The binder covered one face of a short helix on the target, a YciI family protein from Hyphomicrobiales. That face offered an aspartate and a glutamate at one end, followed by a leucine and a low, nonpolar stretch of alanines.

Target sequence: MLFAVLLQDDPERLHLREGHRDEHLAYVAAQGGRIIAVGALRPQPEDEPQGALWLVHADTKEAAQALVEGDPFFKLGLRRSVYIFHWRKGVWSEPFARCMSTIDGETNT

Starting nanobody (VHH) sequence: QVQLQESGGGLVQAGGSLRLSCAASGSDISKNLVGWYRQAPGKQREFVAISTKTITRYAGSVKGRFTISRDNAKNTVYLQMNSLEPEDTAVYYCNVLKDDYFYWGQGTQVTVSA

In silico complex, binder last:
């Protein structure tokens, strides 16, 4: 199943992003296809990040929660809140639909 | 832009060793996350080894047997695989994270016979 994960950062702890970026990236990369995308959320391009949006594959909402809780940023207390929603396909642009087909078809054929 | 080419796969007996290479172009691997992943038939792709500037991490099933390394002068990533087991049989892929996008190689087959 696809889940959207909305994360809000604690404004008093934003410094944790710079000090632990490599640990965070290594964690995300280690999840294989379970974490499809991560992106930092900013009000304007030049602003500091205030949170993140993740797109994940998981069997259950609890499994999606476990992916979030394994992240060094979560363990360090950067995230003030975590919201997890089932994300259902609506209308996808052709490039995005092609990308998502590649993820499902990444088995060796 | 970024291109990755794996090599060094083949057939090896259990207990043997192989070294995989991943030559990169269009990206300076010294500053990027690089990784090795594998996919056995009918299974999902799984991570094997990941390296950043400061962190090296291995899957539990390969820890102590496999080593990721880099040669920055050749812009090449390696996977040294020792004490190979039949369960290590898979297509092995390297990747690089550049500009928030993962670039993948075509893969190289590793087959470990009993």
């Amino acid at each position: 199943m696809l889940f959207a994960v909305l994360l809000q950062d604690d404004p008093e702890r934003l410094h944790l992003r710079e000090g632990h970026r490599d640990e965070h990236l290594a964690y995300v990369a280690a999840q294989g296809g379970r974490i499809i995308a991560v992106g930092a959320l900013r009000p304007q391009p030049e602003d500091e990040p205030q949170g993140a949006l993740w797109l994940v594959h998981a069997d259950t909402k609890e499994a999606a929660q476990a992916l979030v809780e394994g992240d060094p940023f979560f363990k360090l207390g950067l995230r003030r809140s975590v919201y997890i929603f089932h994300w259902r396909k609506g209308v996808w642009s052709e490039p995005f639909a092609r990308c998502m087909s590649t993820i499902d078809g990444e088995t060796n054929t | 832009q970024v291109q990755l080419q794996e090599s060094g796969g083949g057939l090896v007996q259990a207990g043997g060793s192989l070294r995989l290479s991943c030559a990169a172009s269009g990206s300076d691997i010294s500053k990027n996350l690089v990784g090795w992943y594998r996919q056995a038939p009918g299974k999902q792709r799984e991570f094997v080894a990941i390296s950043t500037k400061t962190i090296t991490r291995y899957a539990g099933s390969v820890k102590g047997r496999f080593t990721i390394s880099r040669d920055n002068a050749k812009n090449t990533v390696y996977l040294q695989m020792n004490s190979l087991e039949p369960e290590d049989t898979a297509v092995y892929y390297c990747n690089v994270l550049k500009d928030d996008y993962f670039y993948w190689g075509q893969g190289t087959q590793v087959t470990v016979s009993a």

All structures and outcomes here came from computed predictions, and no affinity was measured. Numbering is sequential along each chain, not by an antibody scheme.

At the start, the binder's T52 and T54 in CDR2 hydrogen-bonded to target D22, while I50 and I55 lay along the helix. L33 in CDR1 and L97 in CDR3 met target L25. In the framework, Y37 hydrogen-bonded to the backbone of target A29, and F47 rested on target A30. Every mutation was made in the binder, on the best design so far, called the reference.

## Round 1: L33N, I55F

L33 had rested against target L25 and A29, and I55 against target D22, E23 and A26. The variant was predicted to bind less avidly than the reference, and no reliable pose emerged. Asparagine may have been too polar for the leucine and alanine surface, or phenylalanine too bulky for its place.

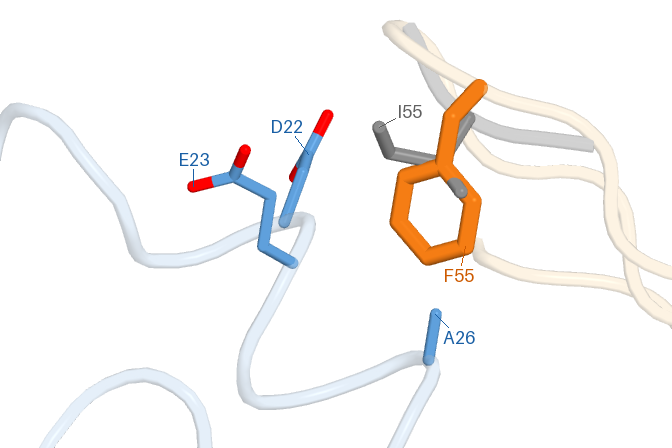
I55F laid onto the earlier pose near target D22, E23 and A26, with the old side chain gray, the new one orange and target residues blue. In every panel, a dashed line is a polar contact in that particular model; the text counts only contacts that most of the models share.

## Round 2: K31G, D100G

Neither K31 in CDR1 nor D100 in CDR3 had held a steady contact with the target. Per the model, binding moved sharply upward, and this variant became the reference. The glycines made no steady contact either, so contacts did not explain the gain. Added loop flexibility or the removal of charged side chains may have helped.

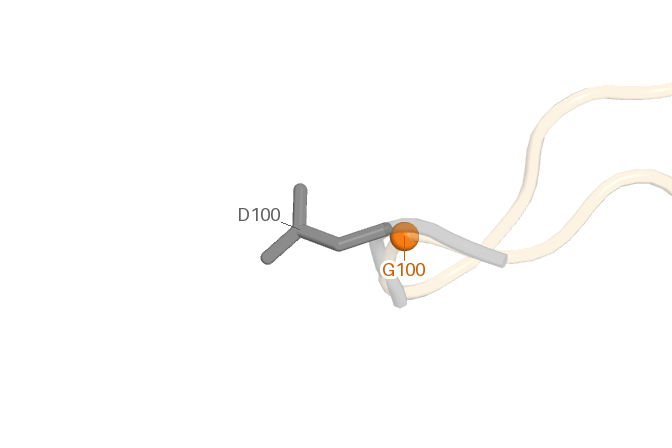
D100G, with no target residue close enough to be drawn.

## Round 3: T54I, R57Q

In CDR2, T54 had hydrogen-bonded to target D22 through its backbone and side chain, while R57 had only grazed target A26 and A30. The modelled complex appeared far less stable than the reference, with no dependable pose. Isoleucine lacks the hydroxyl that suits an aspartate partner, making T54I the likelier cause, though it was not tested alone.

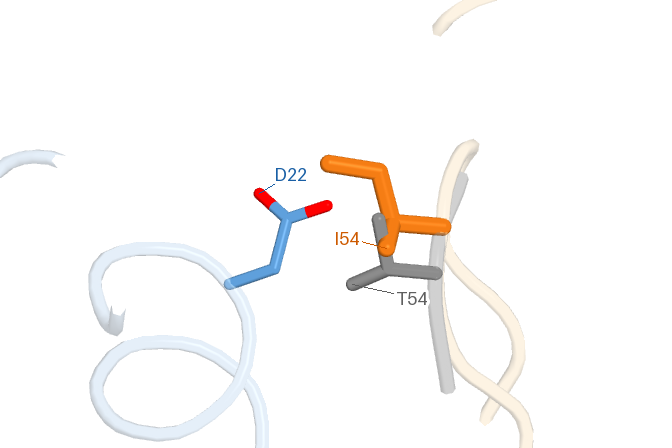
T54I beside target D22.

## Round 4: L33G, K53D, I55S, R57H

L33 had covered target L25 and A29, and I55 target E23 and A26. K53 had brushed target D22, and R57 target A26 and A30. Predicted binding deteriorated greatly, and the binder could not be placed with confidence. Glycine and serine gave up nonpolar surface, while the new aspartate may have been repelled by target D22.

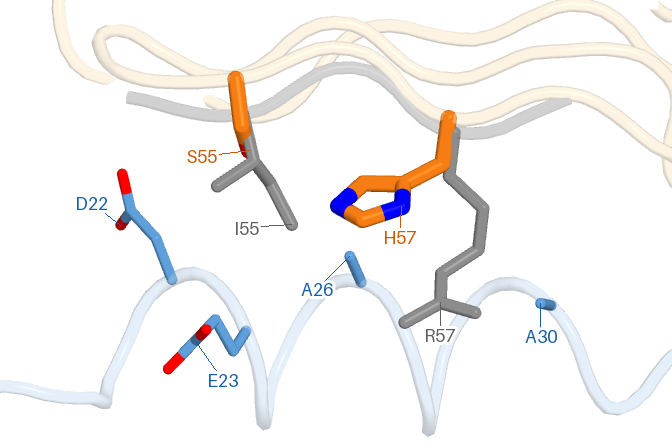
I55S and R57H laid onto the earlier pose near target D22, E23, A26 and A30.

## Round 5: L33K, I55V

L33 had lain against target L25 and A29, and I55 against target E23 and A26. This variant was expected to bind far less avidly than the reference, and its pose was uncertain. The valine was a modest trim, whereas lysine brought a charge to a nonpolar patch, probably the costlier change.

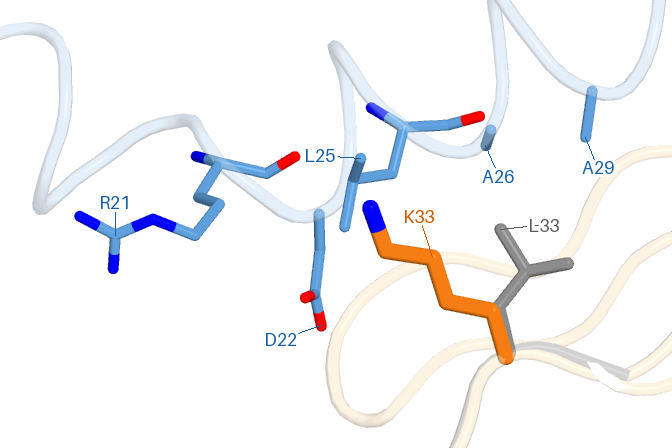
L33K laid onto the earlier pose near target R21, D22, L25, A26 and A29.

## Round 6: L33Y, T52N, K53R, I55H

L33 had contacted target L25 and A29, and I55 target E23 and A26. T52 had hydrogen-bonded to target D22, which K53 only skimmed. In the model, binding moved downward.

The pose shifted. Y33 met target L25 and hydrogen-bonded to the backbone of target A26. N52 kept a bond to target D22, H55 barely reached that residue, and R53 had no steady partner. Framework Y37 lost its bond to target A29, and F47 slid from target A30 to A26. The larger side chains may have pushed the binder out of register.

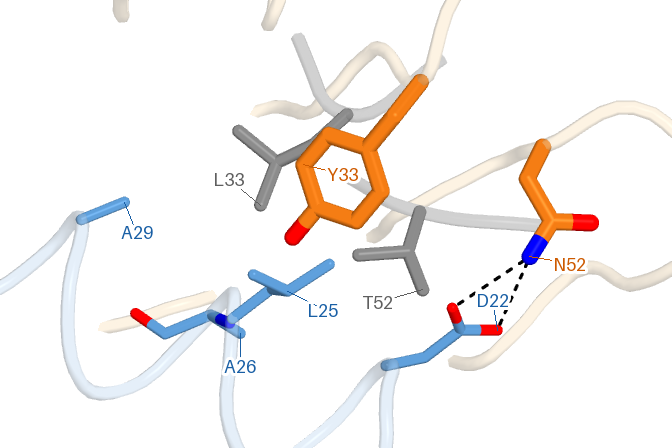
L33Y and T52N with target D22, L25, A26 and A29.

## Round 7: L97M, F102W

In CDR3, L97 had only just reached target L25, and F102 had rested on target A29. The predicted complex appeared less stable than the reference. M97 sat more fully against target L25 and W102 kept target A29, while binder I55 traded target A26 for D22. The extra contact brought no net benefit, perhaps because the larger ring disturbed the fit.

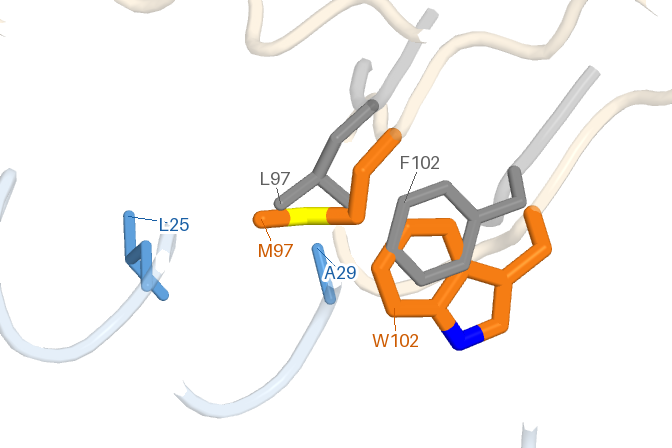
F102W and L97M with target L25 and A29.

## Round 8: I55V, F102Y

I55 had leaned on target E23 and A26, and F102 on target A29. Computed binding improved, and the variant became the reference. V55 lay against target D22 and E23, and Y102 stayed on target A29. Both mutations were conservative, keeping a branched side chain and a single aromatic ring, and may have refined the fit. Neither could be credited alone, but valine's tolerance here pointed to L33K as the trouble in round 5.

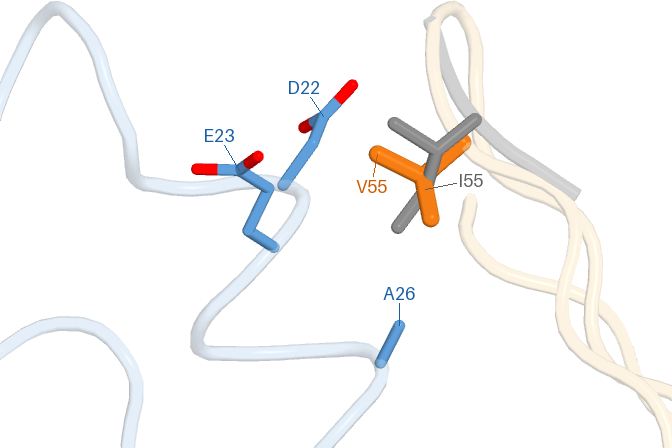
I55V with target D22, E23 and A26.

## Round 9: T56I, R57L

In CDR2, T56 had lacked a steady contact, and R57 had grazed target A26, Y27 and A30. The variant was predicted to bind about as well as the reference, which stayed unchanged. I56 found no steady partner, while L57 settled on target A26. Leucine suits an alanine surface, but this small contact apparently added little.

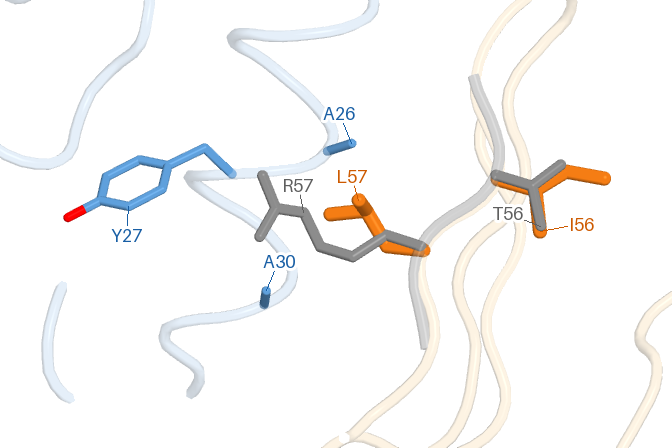
R57L and T56I with target A26, Y27 and A30.

## Round 10: T52S, R57H

T52 had both pressed against and hydrogen-bonded to target D22, while R57 had lightly touched target A26, Y27 and A30. Modelled binding moved steeply downward.

In a shifted pose, S52 kept the bond to target D22 without the packing, and H57 hydrogen-bonded to target E23. Binder L33 left target A29, Y37 lost its backbone bond there, and F47 left target A30. As in round 6, a new hydrogen bond seemed poor compensation for losing the original hold on the alanines.

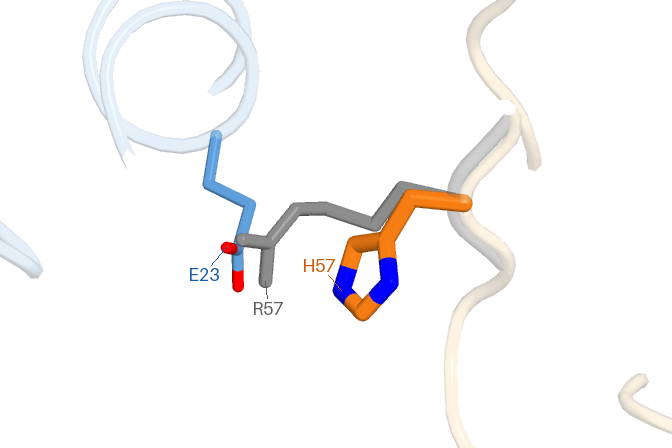
R57H with target E23, the old binder laid onto the new pose.

## Round 11: L33I, T52P

L33 had sat on target L25 and A29, and T52 had hydrogen-bonded to target D22. The computed complex appeared much less stable than the reference and had no convincing pose. Proline cannot donate a hydrogen bond and may have distorted CDR2. Isoleucine stayed nonpolar, but its different branching could also have mattered.

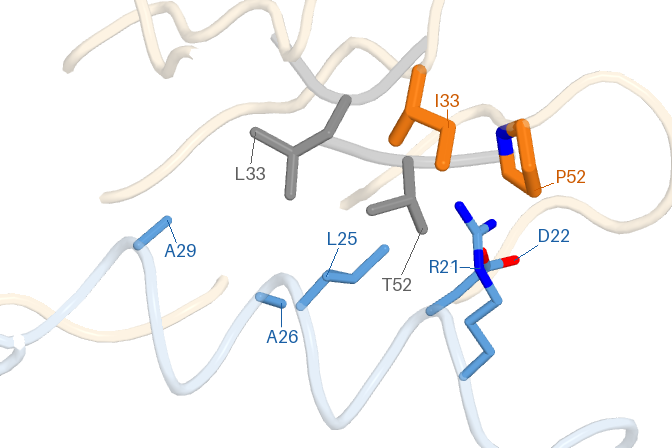
L33I and T52P with target R21, D22, L25, A26 and A29.

## Round 12: I50D, Y102E

I50 had spanned target A26, A29 and A30, and Y102 had also covered target A29. Predicted binding deteriorated severely, leaving no trustworthy pose. Both mutations put a carboxylate against alanines, which offer no compensating charge, so the cost of shedding water probably went unpaid.

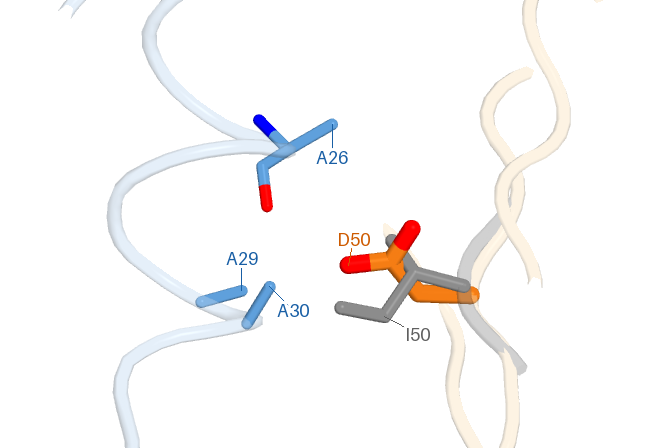
I50D laid onto the earlier pose near target A26, A29 and A30.

## Round 13: T52P, K53R, V55A, Y102L

T52 had hydrogen-bonded to target D22, with K53 at its fringe. V55 had contacted target D22 and E23, and Y102 target A29. The variant was predicted to bind much less avidly than the reference, and no pose was well supported. Proline again removed a hydroxyl partner for target D22, and the smaller side chains at 55 and 102 may have compounded the loss.

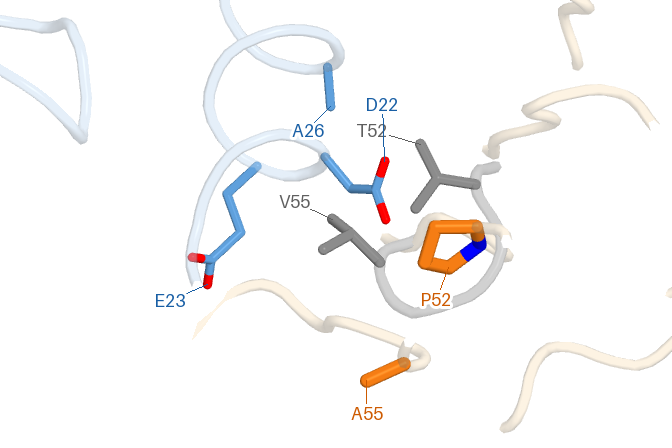
T52P and V55A with target D22, E23 and A26.

## Round 14: K53H, Y102W

K53 had made glancing contact with target D22, and Y102 had lain on target A29. According to the model, binding moved downward. H53 and W102 kept the same partners, so contacts gave no explanation. Tryptophan at 102 had also featured in round 7, suggesting that its double ring fitted less well, although it was never isolated.

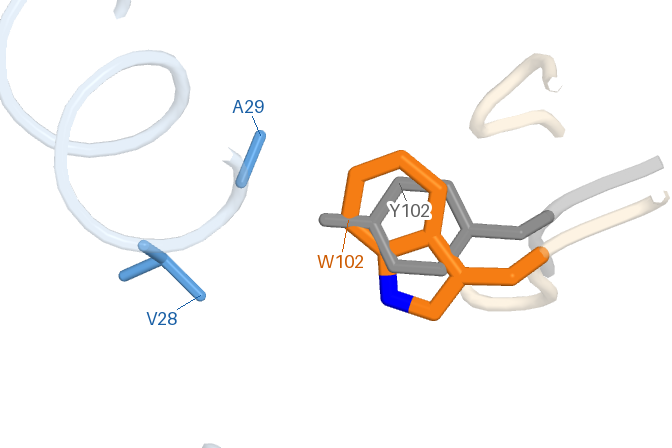
Y102W with target V28 and A29.

## Round 15: K53Q, T54I, R57E, L97I

T54 had hydrogen-bonded to target D22. The others had been marginal: K53 near target D22, R57 near target A26, Y27 and A30, and L97 near target L25. The predicted complex appeared far less stable than the reference, without a credible pose. As in round 3, T54I removed a hydroxyl. Losing two positive charges and adding a glutamate may also have hurt beside this acidic stretch of helix.

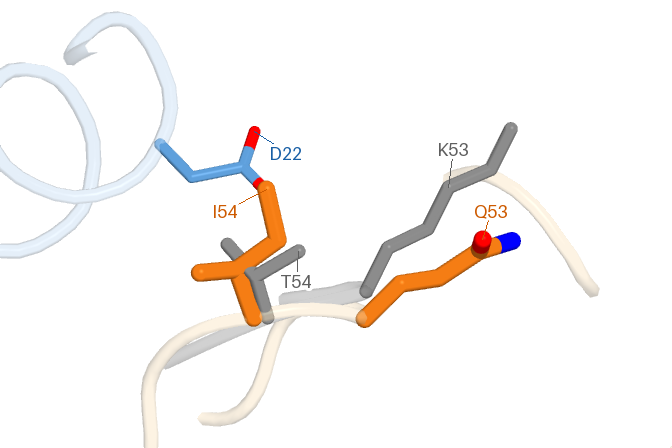
T54I and K53Q laid onto the earlier pose near target D22.

## Round 16: N32K, T56I, R57L, Y101V

N32 in CDR1, T56 in CDR2 and Y101 in CDR3 had made no steady contact, and R57 had skimmed target A26, Y27 and A30. Modelled binding improved, and the variant became the reference. L57 rested on target A26, while the other new residues had no steady partner. Since T56I and R57L together had been neutral in round 9, the difference lay in adding N32K, Y101V or both, perhaps through loop shape or charge.

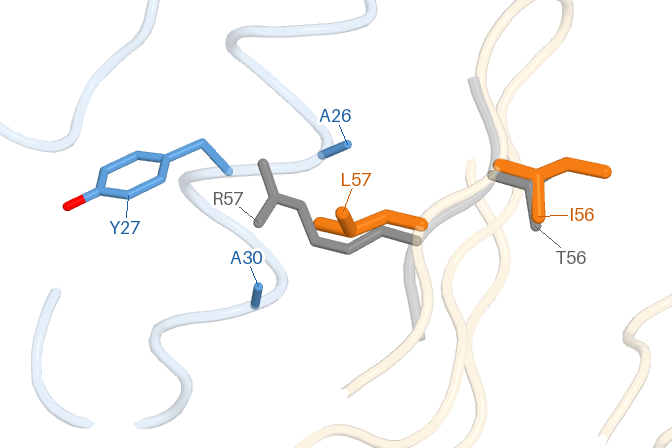
R57L and T56I with target A26, Y27 and A30.

## Round 17: L33W, T52G, L57Y, Y102T

L33 had contacted target L25 and A29, L57 target A26, and Y102 target A29, while T52 had hydrogen-bonded to target D22. The variant was expected to bind far less avidly than the reference, and its placement was unresolved. Large rings at 33 and 57 may have crowded the helix, while glycine removed a hydroxyl and threonine an aromatic face.

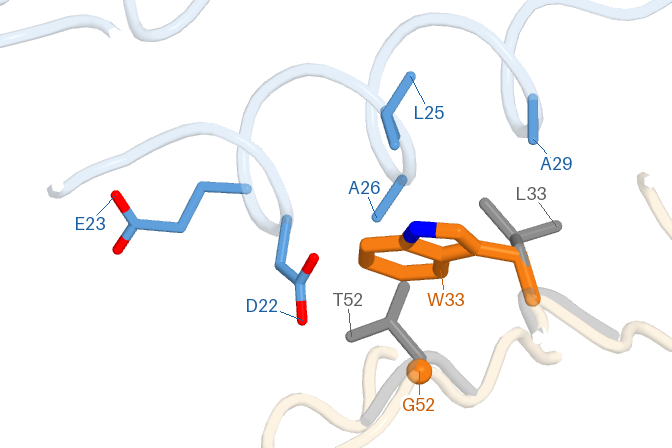
L33W and T52G laid onto the earlier pose near target D22, E23, L25, A26 and A29.

## What the target wanted

The best design was that of round 16, carrying K31G, N32K, I55V, T56I, R57L, D100G, Y101V and F102Y. It was predicted to bind far better than the start, with moderate confidence in its interface, which also included framework Q44 against N108 in a target loop.

Final sequence: QVQLQESGGGLVQAGGSLRLSCAASGSDISGKLVGWYRQAPGKQREFVAISTKTVILYAGSVKGRFTISRDNAKNTVYLQMNSLEPEDTAVYYCNVLKDGVYYWGQGTQVTVSA

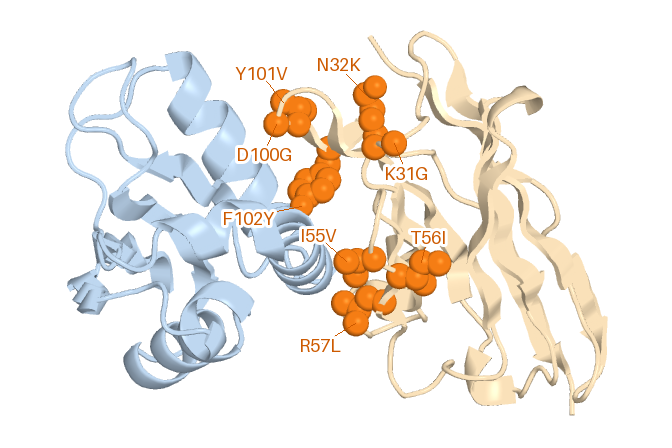
The final complex, with the target pale blue, the binder pale orange and side chains differing from the start as orange spheres.

The predictions favored threonines at binder positions 52 and 54 as hydrogen-bond partners for target D22, with valine at 55 beside target D22 and E23. Over target L25, A26, A29 and A30, they favored the binder's nonpolar L33 and I50, a single aromatic ring at 102, and the original seating of Y37 and F47. Leucine was tolerated at 57. The largest predicted gain came from glycines at 31 and 100, outside the steady contacts.

Mutations always came in groups, so single-position lessons remained inferences. Still, the predictions argued against replacing L33, T52 or T54, placing charges on the nonpolar patch, using tryptophan at 102, or gaining a new hydrogen bond at the expense of the framework's hold on target A29 and A30.